The target is AmmeMemoRadiSam system protein A: MEPNLGPVLTALARSAVATSFGPRPPGAAELLADTPPALAEKAATFVTLEREHALRGCIGTLVALRPLGVDVVRNARLAARDPRLPPVEADEVPGLTVKVAVLTPAEPLAAQDFPALLDALRPGADGLTLKDGDGRRATFLPSVWAAQPDPERFVAALLRKGGWPRRSWAGDLRSAPWPKGLRAERYGTVEYVSAP

The starting nanobody, numbered sequentially along its chain: QVQLQESGGGLVQPGGSLRLSCAASGFSEFTLYMSWVRQAPGEGREWVSRIDVKNGSTYYADSVKGRFTIARDNVKNTLYLLMDSLKSDDTAVYYCARLDGFFSYSNLKTYWGQGTQVTVSS

Predicted complex (target, then binder):
């Protein structure tokens, strides 16, 4: 049987943080020695670090630019030094909750109005990215459906997060004007969690 | 449009005190934390203090514990950083940040202020 990637990916993220405190941290290649071949495939990830139910950092990649294992090492180290939040200290690493989400490739979701978008969206399954030609971009991971199962509210909150004008999301979404240049992409995730 | 506006920076002698203010507009039900973050010349941003909006818990970097106090005035929608016993190492631009977590920690949106300069020198 192929190894369960969850324990491998979460252990890698924890190790990436734990080894980052010395004067000469090991590079990704060193940390990836003897890991399964699946970690060499290109993928995008989000790494979230928590301690005592509080966020310590969250760094993610939306486009699969580098091998899965390399992306996890990078995002884990950046999450540990997320400047918005207390930096992780070396003695805290065993007490972290480590979450790694692996994204599937994004696919265009063909829709030119909100009724079409809402009809095409698969609640519980789809991560959704919205973007336009003016630099707006926002995403919700599929896990958001657990907290917001209503597609209209899901999409409205995402437009709000992305900074689209209030007229697009504050009212009845099915009759709202479609923002100029809005494009939608869907993707999936597999999320792995390692408790302290 | 969410806007954060810092004030209260300035020049102060070592051992002195300052109070920074961050006027905030557009608070939302998604807001998790409000933070102070500082950046000294030629360095990266360094987290200073956080207040948890839901329960009011406060947290401080070790470098400022016992000297700095974060406080929030919900009536005025204002975040404060009370800085006592200032040291030259506290010289930095201080930024107010609001972290909104849309349904989970993995869906963050951060709003930053423009920053206010604090200079501690004799």
């Amino acid at each position: 049987m192929e190894p369960n990637l969850g324990p491998v990916l979460t252990a890698l993220a924890r190790s990436a943080v734990a080894t980052s405190f010395g004067p000469r941290p090991p590079g990704a290649a060193e940390l990836l020695a003897d890991t399964p071949p699946a970690l060499a495939e290109k993928a995008a990830t989000f790494v979230t670090l928590e301690r005592e139910h509080a966020l310590r950092g969250c760094i993610g990649t939306l486009v699969a630019l580098r091998p899965l294992g390399v992306d996890v090492v990078r995002n884990a180290r950046l999450a540990a030094r997320d400047p918005r939040l207390p930096p992780v200290e070396a003695d805290e690493v065993p007490g972290l909750t480590v979450k790694v989400a692996v994204l599937t490739p994004a696919e265009p979701l063909a829709a030119q109005d909100f009724p079409a978008l809402l009809d095409a969206l698969r609640p519980g399954a789809d991560g959704l990215t919205l973007k336009d030609g003016d630099g707006r971009r926002a995403t919700f991971l599929p896990s958001v459906w657990a907290a917001q199962p209503d597609p209209e509210r899901f999409v409205a909150a995402l437009l709000r997060k992305g900074g689209w004008p209030r007229r697009s999301w504050a009212g009845d979404l099915r009759s709202a004007p479609w923002p100029k240049g809005l494009r939608a992409e869907r993707y999936g995730t597999v999320e792995y969690v390692s408790a302290p | 449009q969410v806007q954060l506006q810092e004030s209260g920076g300035g020049l102060v002698q070592p051992g002195g005190s300052l109070r920074l203010s961050c006027a905030a507009s557009g608070f939302s039900e998604f807001t998790l934390y409000m933070s102070w973050v500082r950046q000294a010349p030629g360095e990266g941003r360094e987290w200073v203090s956080r207040i948890d909006v839901k329960n009011g818990s406060t947290y401080y970097a070790d470098s400022v514990k016992g000297r700095f106090t974060i406080a929030r005035d919900n009536v005025k929608n204002t975040l404060y950083l009370l800085m006592d016993s200032l040291k030259s190492d506290d010289t930095a631009v201080y930024y107010c940040a609001r972290l909104d977590g849309f349904f989970s920690y993995s869906n963050l949106k951060t709003y930053w202020g423009q920053g206010t300069q604090v200079t501690v020198s004799s």

All structures and effects here come from comparing computer predictions, and none was measured.

Round 1 made two substitutions in the binder's CDR3, G101A and S106Y. Gly101 had no consistent target contact, while Ser106 hydrogen-bonded to target Thr48. For predicted binding, the pair was beneficial, and the variant became the reference, the design to build on and compare against. Tyr106 lay against target Phe46, Thr48, Ala101 and Leu141, whereas the binder's own Ala101 found no partner. An aromatic ring probably covered this largely nonpolar patch better than serine could, though neither substitution was tested alone.

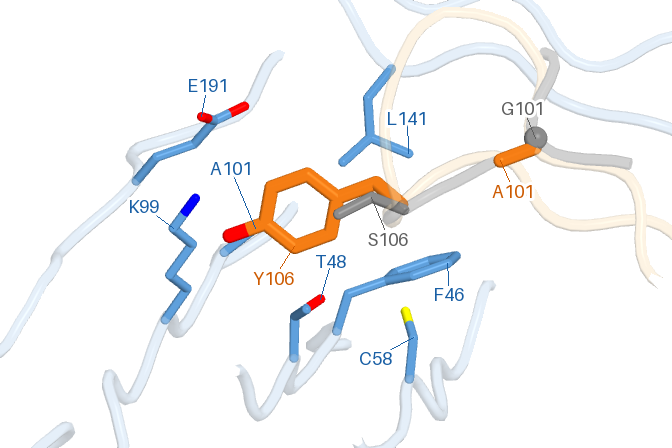
S106Y and G101A with target Phe46, Thr48 and Leu141, with old side chains in gray, new ones in orange and target residues in blue. These views use one predicted model apiece and draw its polar contacts as dashes; some don't hold up in repeat predictions, and the text doesn't count them.

Round 2 combined L99V and F102Y in CDR3, where Leu99 touched target Arg84 and Phe102 met target Phe140 and Lys161. The predicted consequence was a large loss of binding, so both were dropped. The variant could not be placed reliably on the target, leaving it unclear whether the shorter side chain or the added hydroxyl mattered more.

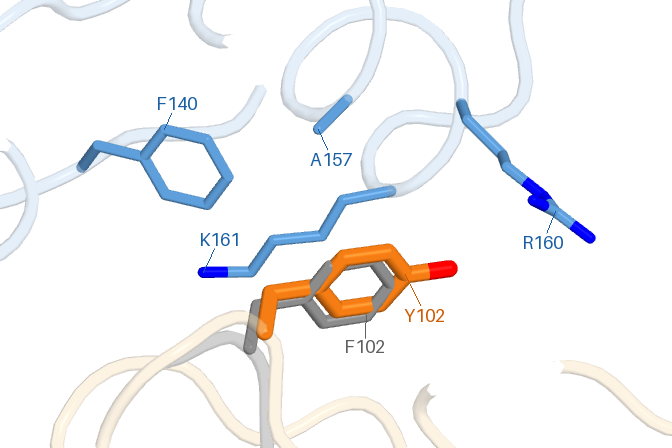
F102Y with target Phe140, Ala157, Arg160 and Lys161.

Round 3 tried N107M alone. In CDR3, Asn107 rested against target Phe140 and hydrogen-bonded to the backbone of target Leu141. In the model, this looked like a far worse binder than the reference and was discarded. No dependable binding geometry emerged, but methionine lacks asparagine's compact amide, suggesting that a short polar group mattered here.

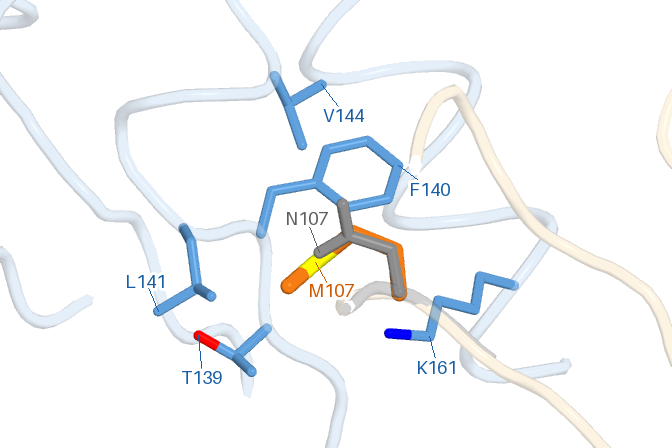
N107M with target Phe140, Leu141 and Lys161.

Round 4 brought together L99F, F102Y and Y105W in CDR3. Leu99 contacted target Arg84, and Phe102 target Phe140 and Lys161. Tyr105 lay across target Thr48, Glu50, Ala54 and Leu55 and hydrogen-bonded to the His53 backbone. Modeling suggested that the binder lost much of its affinity, and the reference stood. All three side chains grew, so crowding was plausible, but the complex was too uncertain to show it.

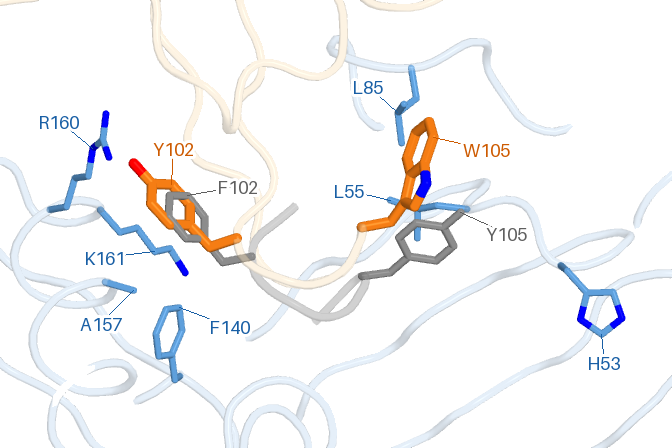
Y105W and F102Y with target His53, Leu55, Phe140 and Lys161.

Round 5 introduced L32F in CDR1 with Y106V and T110Y in CDR3. Leu32 touched target Leu55, Tyr106 covered the target's Phe46 patch, and Thr110 hydrogen-bonded to target Arg84. Carrying these substitutions, the binder was expected to attach far less firmly, and none was kept. Its position was unresolved. Removing the ring at 106 was a reasonable suspect, although either new aromatic could also have interfered.

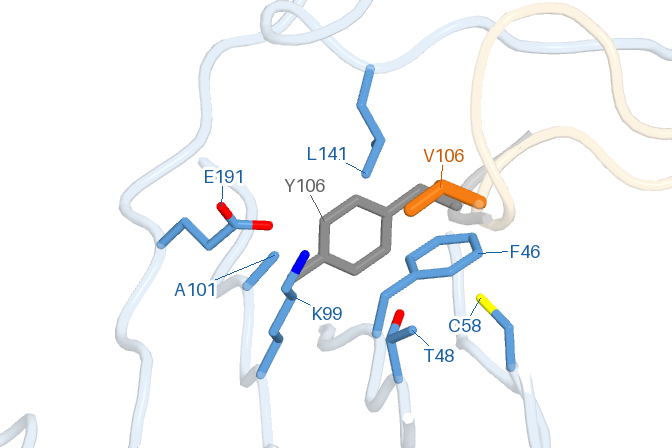
Y106V with target Phe46, Thr48 and Leu141.

Round 6 spanned the three CDRs with S28N, Y59W and Y106F. Ser28 grazed target Arg160, Tyr59 leaned on target Pro86, and Tyr106 sat on the target's Phe46 patch. For predicted binding, the set was about neutral, so the reference stayed. Asn28 made fuller contact with Arg160, and Trp59 had no lasting partner. Phe106 kept the tyrosine's contacts and added target Lys99 and Glu191. The ring therefore seemed more important than the hydroxyl, though opposing effects could have canceled.

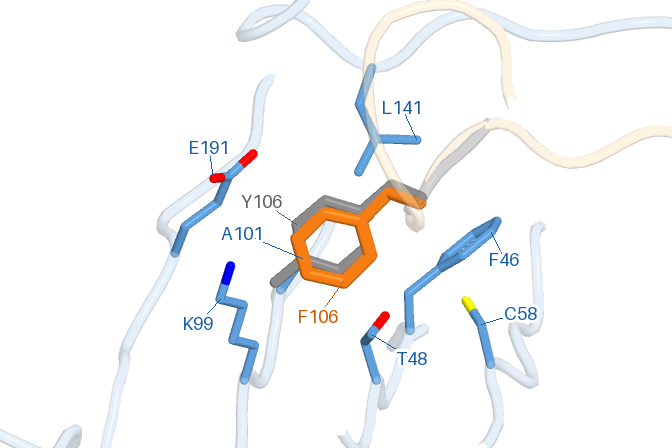
Y106F with target Phe46, Lys99, Leu141 and Glu191.

Round 7 paired N107R with K109N in CDR3. Asn107 engaged target Phe140 and the Leu141 backbone, and Lys109 lay beside target Lys161. The pair was very harmful to computed binding and was rejected. No trustworthy arrangement was found. Arginine may have been too long for the asparagine's site, and it would have brought positive charge near Lys161.

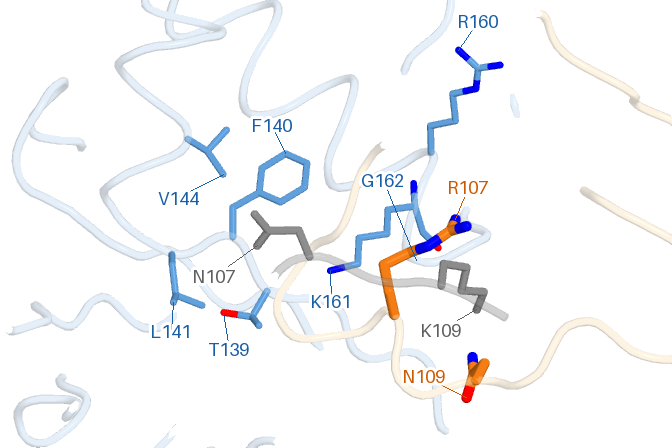
N107R and K109N laid onto the reference's pose, with target Phe140, Leu141 and Lys161.

Round 8 tested L32W and S35D in CDR1 with Y59M in CDR2. Leu32 met target Leu55, Ser35 only brushed target Arg84, and Tyr59 touched target Pro86. The result was a steep fall in predicted binding, and the reference was retained. Without a credible complex, the bulky tryptophan, the new charge and the lost ring could not be told apart as causes.

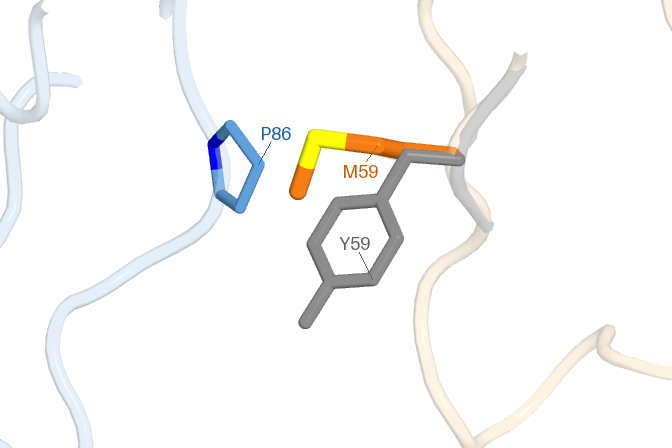
Y59M laid onto the reference's pose, with target Pro86.

Round 9 made the single CDR3 substitution T110Q. Thr110 had both touched and hydrogen-bonded to target Arg84. The modeled variant looked like a better binder than the reference and replaced it. Gln110 still contacted Arg84, but without the hydrogen bond. Elsewhere, binder Tyr33 and Trp47 gained hydrogen bonds to the backbones of target Leu55 and Leu85, respectively. Binder Leu32 and Tyr105 gave up contacts, and binder Arg50 came close to the like-charged target Arg56. The benefit may have come from the interface resettling, since the local contact did not explain it.

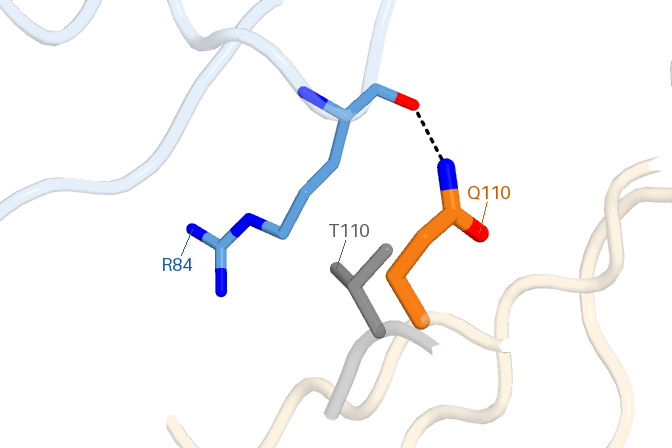
T110Q with target Arg84.

Round 10 tried S28L in CDR1, where the serine just reached target Arg160. Modeling suggested that the binder roughly retained its affinity, and the substitution was not adopted. Leu28 formed no persistent contact, as might be expected of a peripheral position.

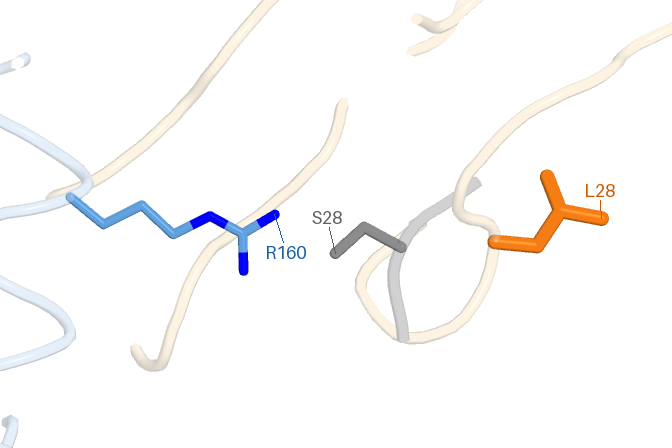
S28L with target Arg160.

Round 11 made L108I in CDR3, where Leu108 contacted target Leu55 and Arg84. With isoleucine, the binder was predicted to attach less firmly, so leucine stayed. Ile108 kept both partners and added a hydrogen bond from its backbone to Arg84, while binder Leu32 regained Leu55. These contacts did not account for the loss, though branching closer to the backbone may have suited the loop less well.

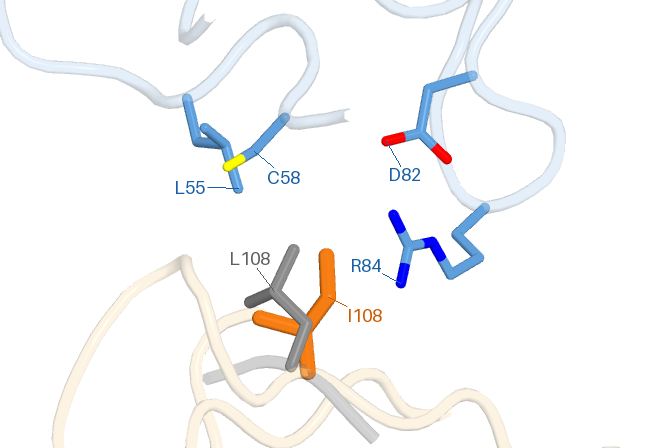
L108I with target Leu55, Cys58, Asp82 and Arg84.

Round 12 combined S28R in CDR1 with L99G and Y105L in CDR3. Ser28 skimmed target Arg160, Leu99 touched target Arg84 and Leu85, and Tyr105 met target Thr48, Glu50 and Leu55. For predicted binding, the combination was strongly detrimental and was set aside. No clear binding mode remained. Losing the leucine side chain or the tyrosine ring seemed a likelier cause than changing the previously tolerant position 28.

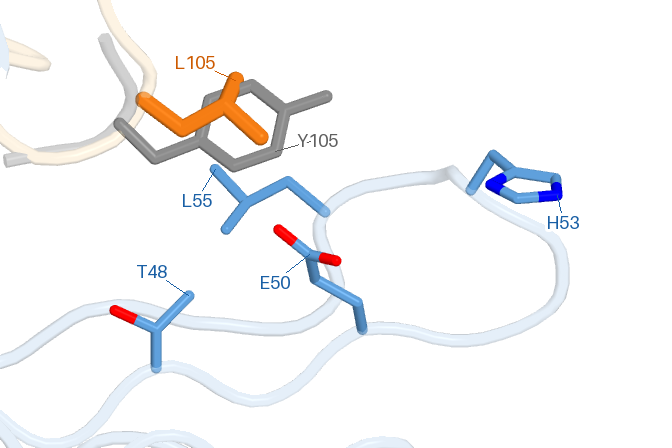
Y105L with target Thr48, Glu50, His53 and Leu55.

Round 13 isolated L99F, replacing the CDR3 leucine that sat against target Arg84 and Leu85. This was very harmful to modeled binding, and Leu99 was kept. The new contacts could not be established, but a larger, rigid ring probably fitted poorly. Since variants with valine or glycine here had also fared badly, albeit alongside other changes, the site appeared to favor leucine's particular shape.

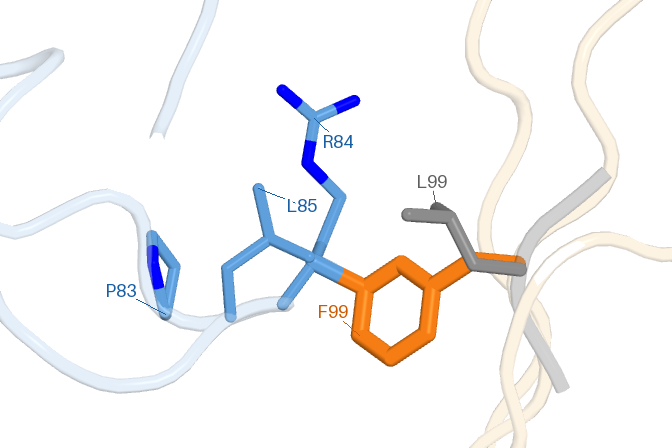
L99F with target Pro83, Arg84 and Leu85.

Round 14 put S28T and L32V in CDR1 and Y105I in CDR3. Ser28 and Leu32 made only glancing contact with target Arg160 and Leu55, respectively, while Tyr105 lay on target Thr48, Glu50 and Leu55. The computed effect on complex formation was a large loss, leaving the reference in place. Neither new CDR1 residue held a contact, Ile105 no longer reached Glu50, and binder Tyr106 lost target Ala101. Isoleucine probably could not replace tyrosine's broad face, although its effect was not isolated.

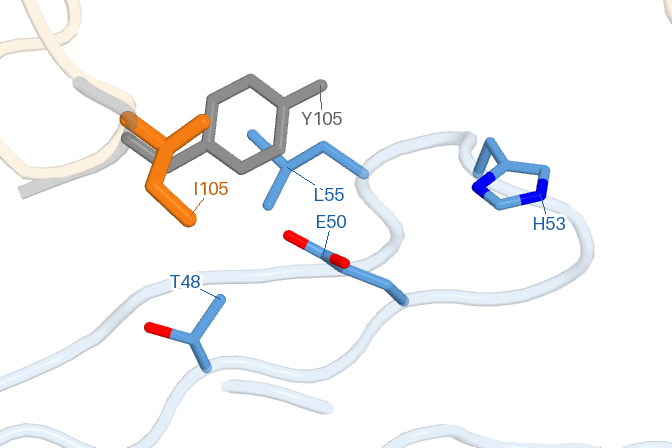
Y105I with target Thr48, Glu50, His53 and Leu55.

Round 15 changed charges with R50M and D52N in CDR2 and K109E in CDR3. Arg50 sat near target Arg56, Asp52 had no regular partner, and Lys109 lightly touched target Lys161. In the prediction, this looked like a better binder, and it became the reference. Met50 settled against target Leu85 and Pro86, Asn52 brushed target Ala54, and Glu109 made no stable contact. Trading charge repulsion for nonpolar contact at 50 was a plausible explanation, but the other two substitutions may have contributed.

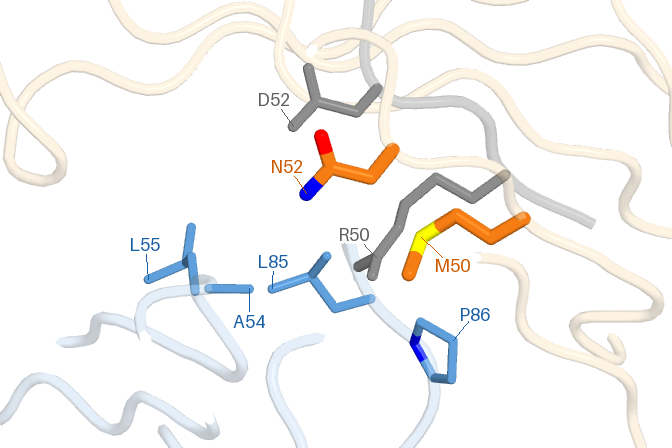
R50M and D52N with target Ala54, Leu55, Leu85 and Pro86.

Round 16 joined L32V in CDR1 with L99F and N107G in CDR3. Leu32 touched target Leu55, and Leu99 target Arg84 and Leu85. Asn107 lay against target Phe140 and now hydrogen-bonded to target Lys161. Modeling suggested a large drop in affinity, and the set was rejected. The binder sat differently on the target, with Phe99 still against Arg84 and Leu85 but Val32 and Gly107 disengaged. This fitted the earlier sensitivity of positions 99 and 107.

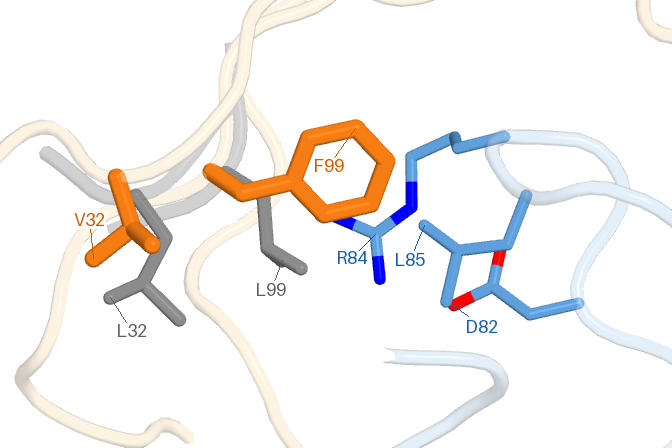
L99F and L32V with target Asp82, Arg84 and Leu85, with the old binder laid onto the new pose.

The best design overall came from round 15 and carried R50M, D52N, G101A, S106Y, K109E and T110Q. It was predicted to bind far better than the starting nanobody, with a confidently modeled interface.

Its sequence: QVQLQESGGGLVQPGGSLRLSCAASGFSEFTLYMSWVRQAPGEGREWVSMINVKNGSTYYADSVKGRFTIARDNVKNTLYLLMDSLKSDDTAVYYCARLDAFFSYYNLEQYWGQGTQVTVSS

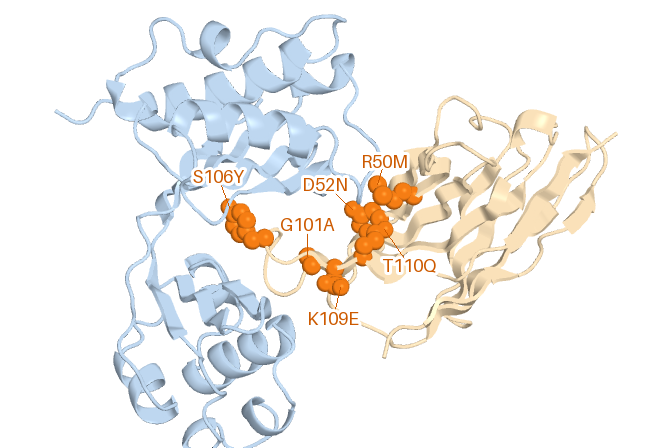
The final complex, with the target in pale blue, the binder in pale orange and side chains that differ from the start as orange spheres.

Against this target, the predictions favored a CDR3 with aromatic rings at 105 and 106: tyrosine against target Glu50 and Leu55, and tyrosine or probably phenylalanine against target Phe46 and Leu141. In the best design, Tyr106 also hydrogen-bonded to target Glu191. Binder Phe103 covered the target surface around Phe140 and Val144 but was never varied. Single substitutions supported leucine at 99 and 108 and glutamine at 110, all beside target Arg84, and a compact asparagine at 107 beside target Phe140. Less directly, the predictions favored a nonpolar residue at 50, joining binder Tyr33, Trp47 and Tyr59 around target Leu85 and Pro86, while position 28 offered little. They argued against phenylalanine at 99, methionine at 107 and isoleucine at 108 and, more tentatively, against aliphatic replacements at 105 or 106 and positive charge near target Arg56.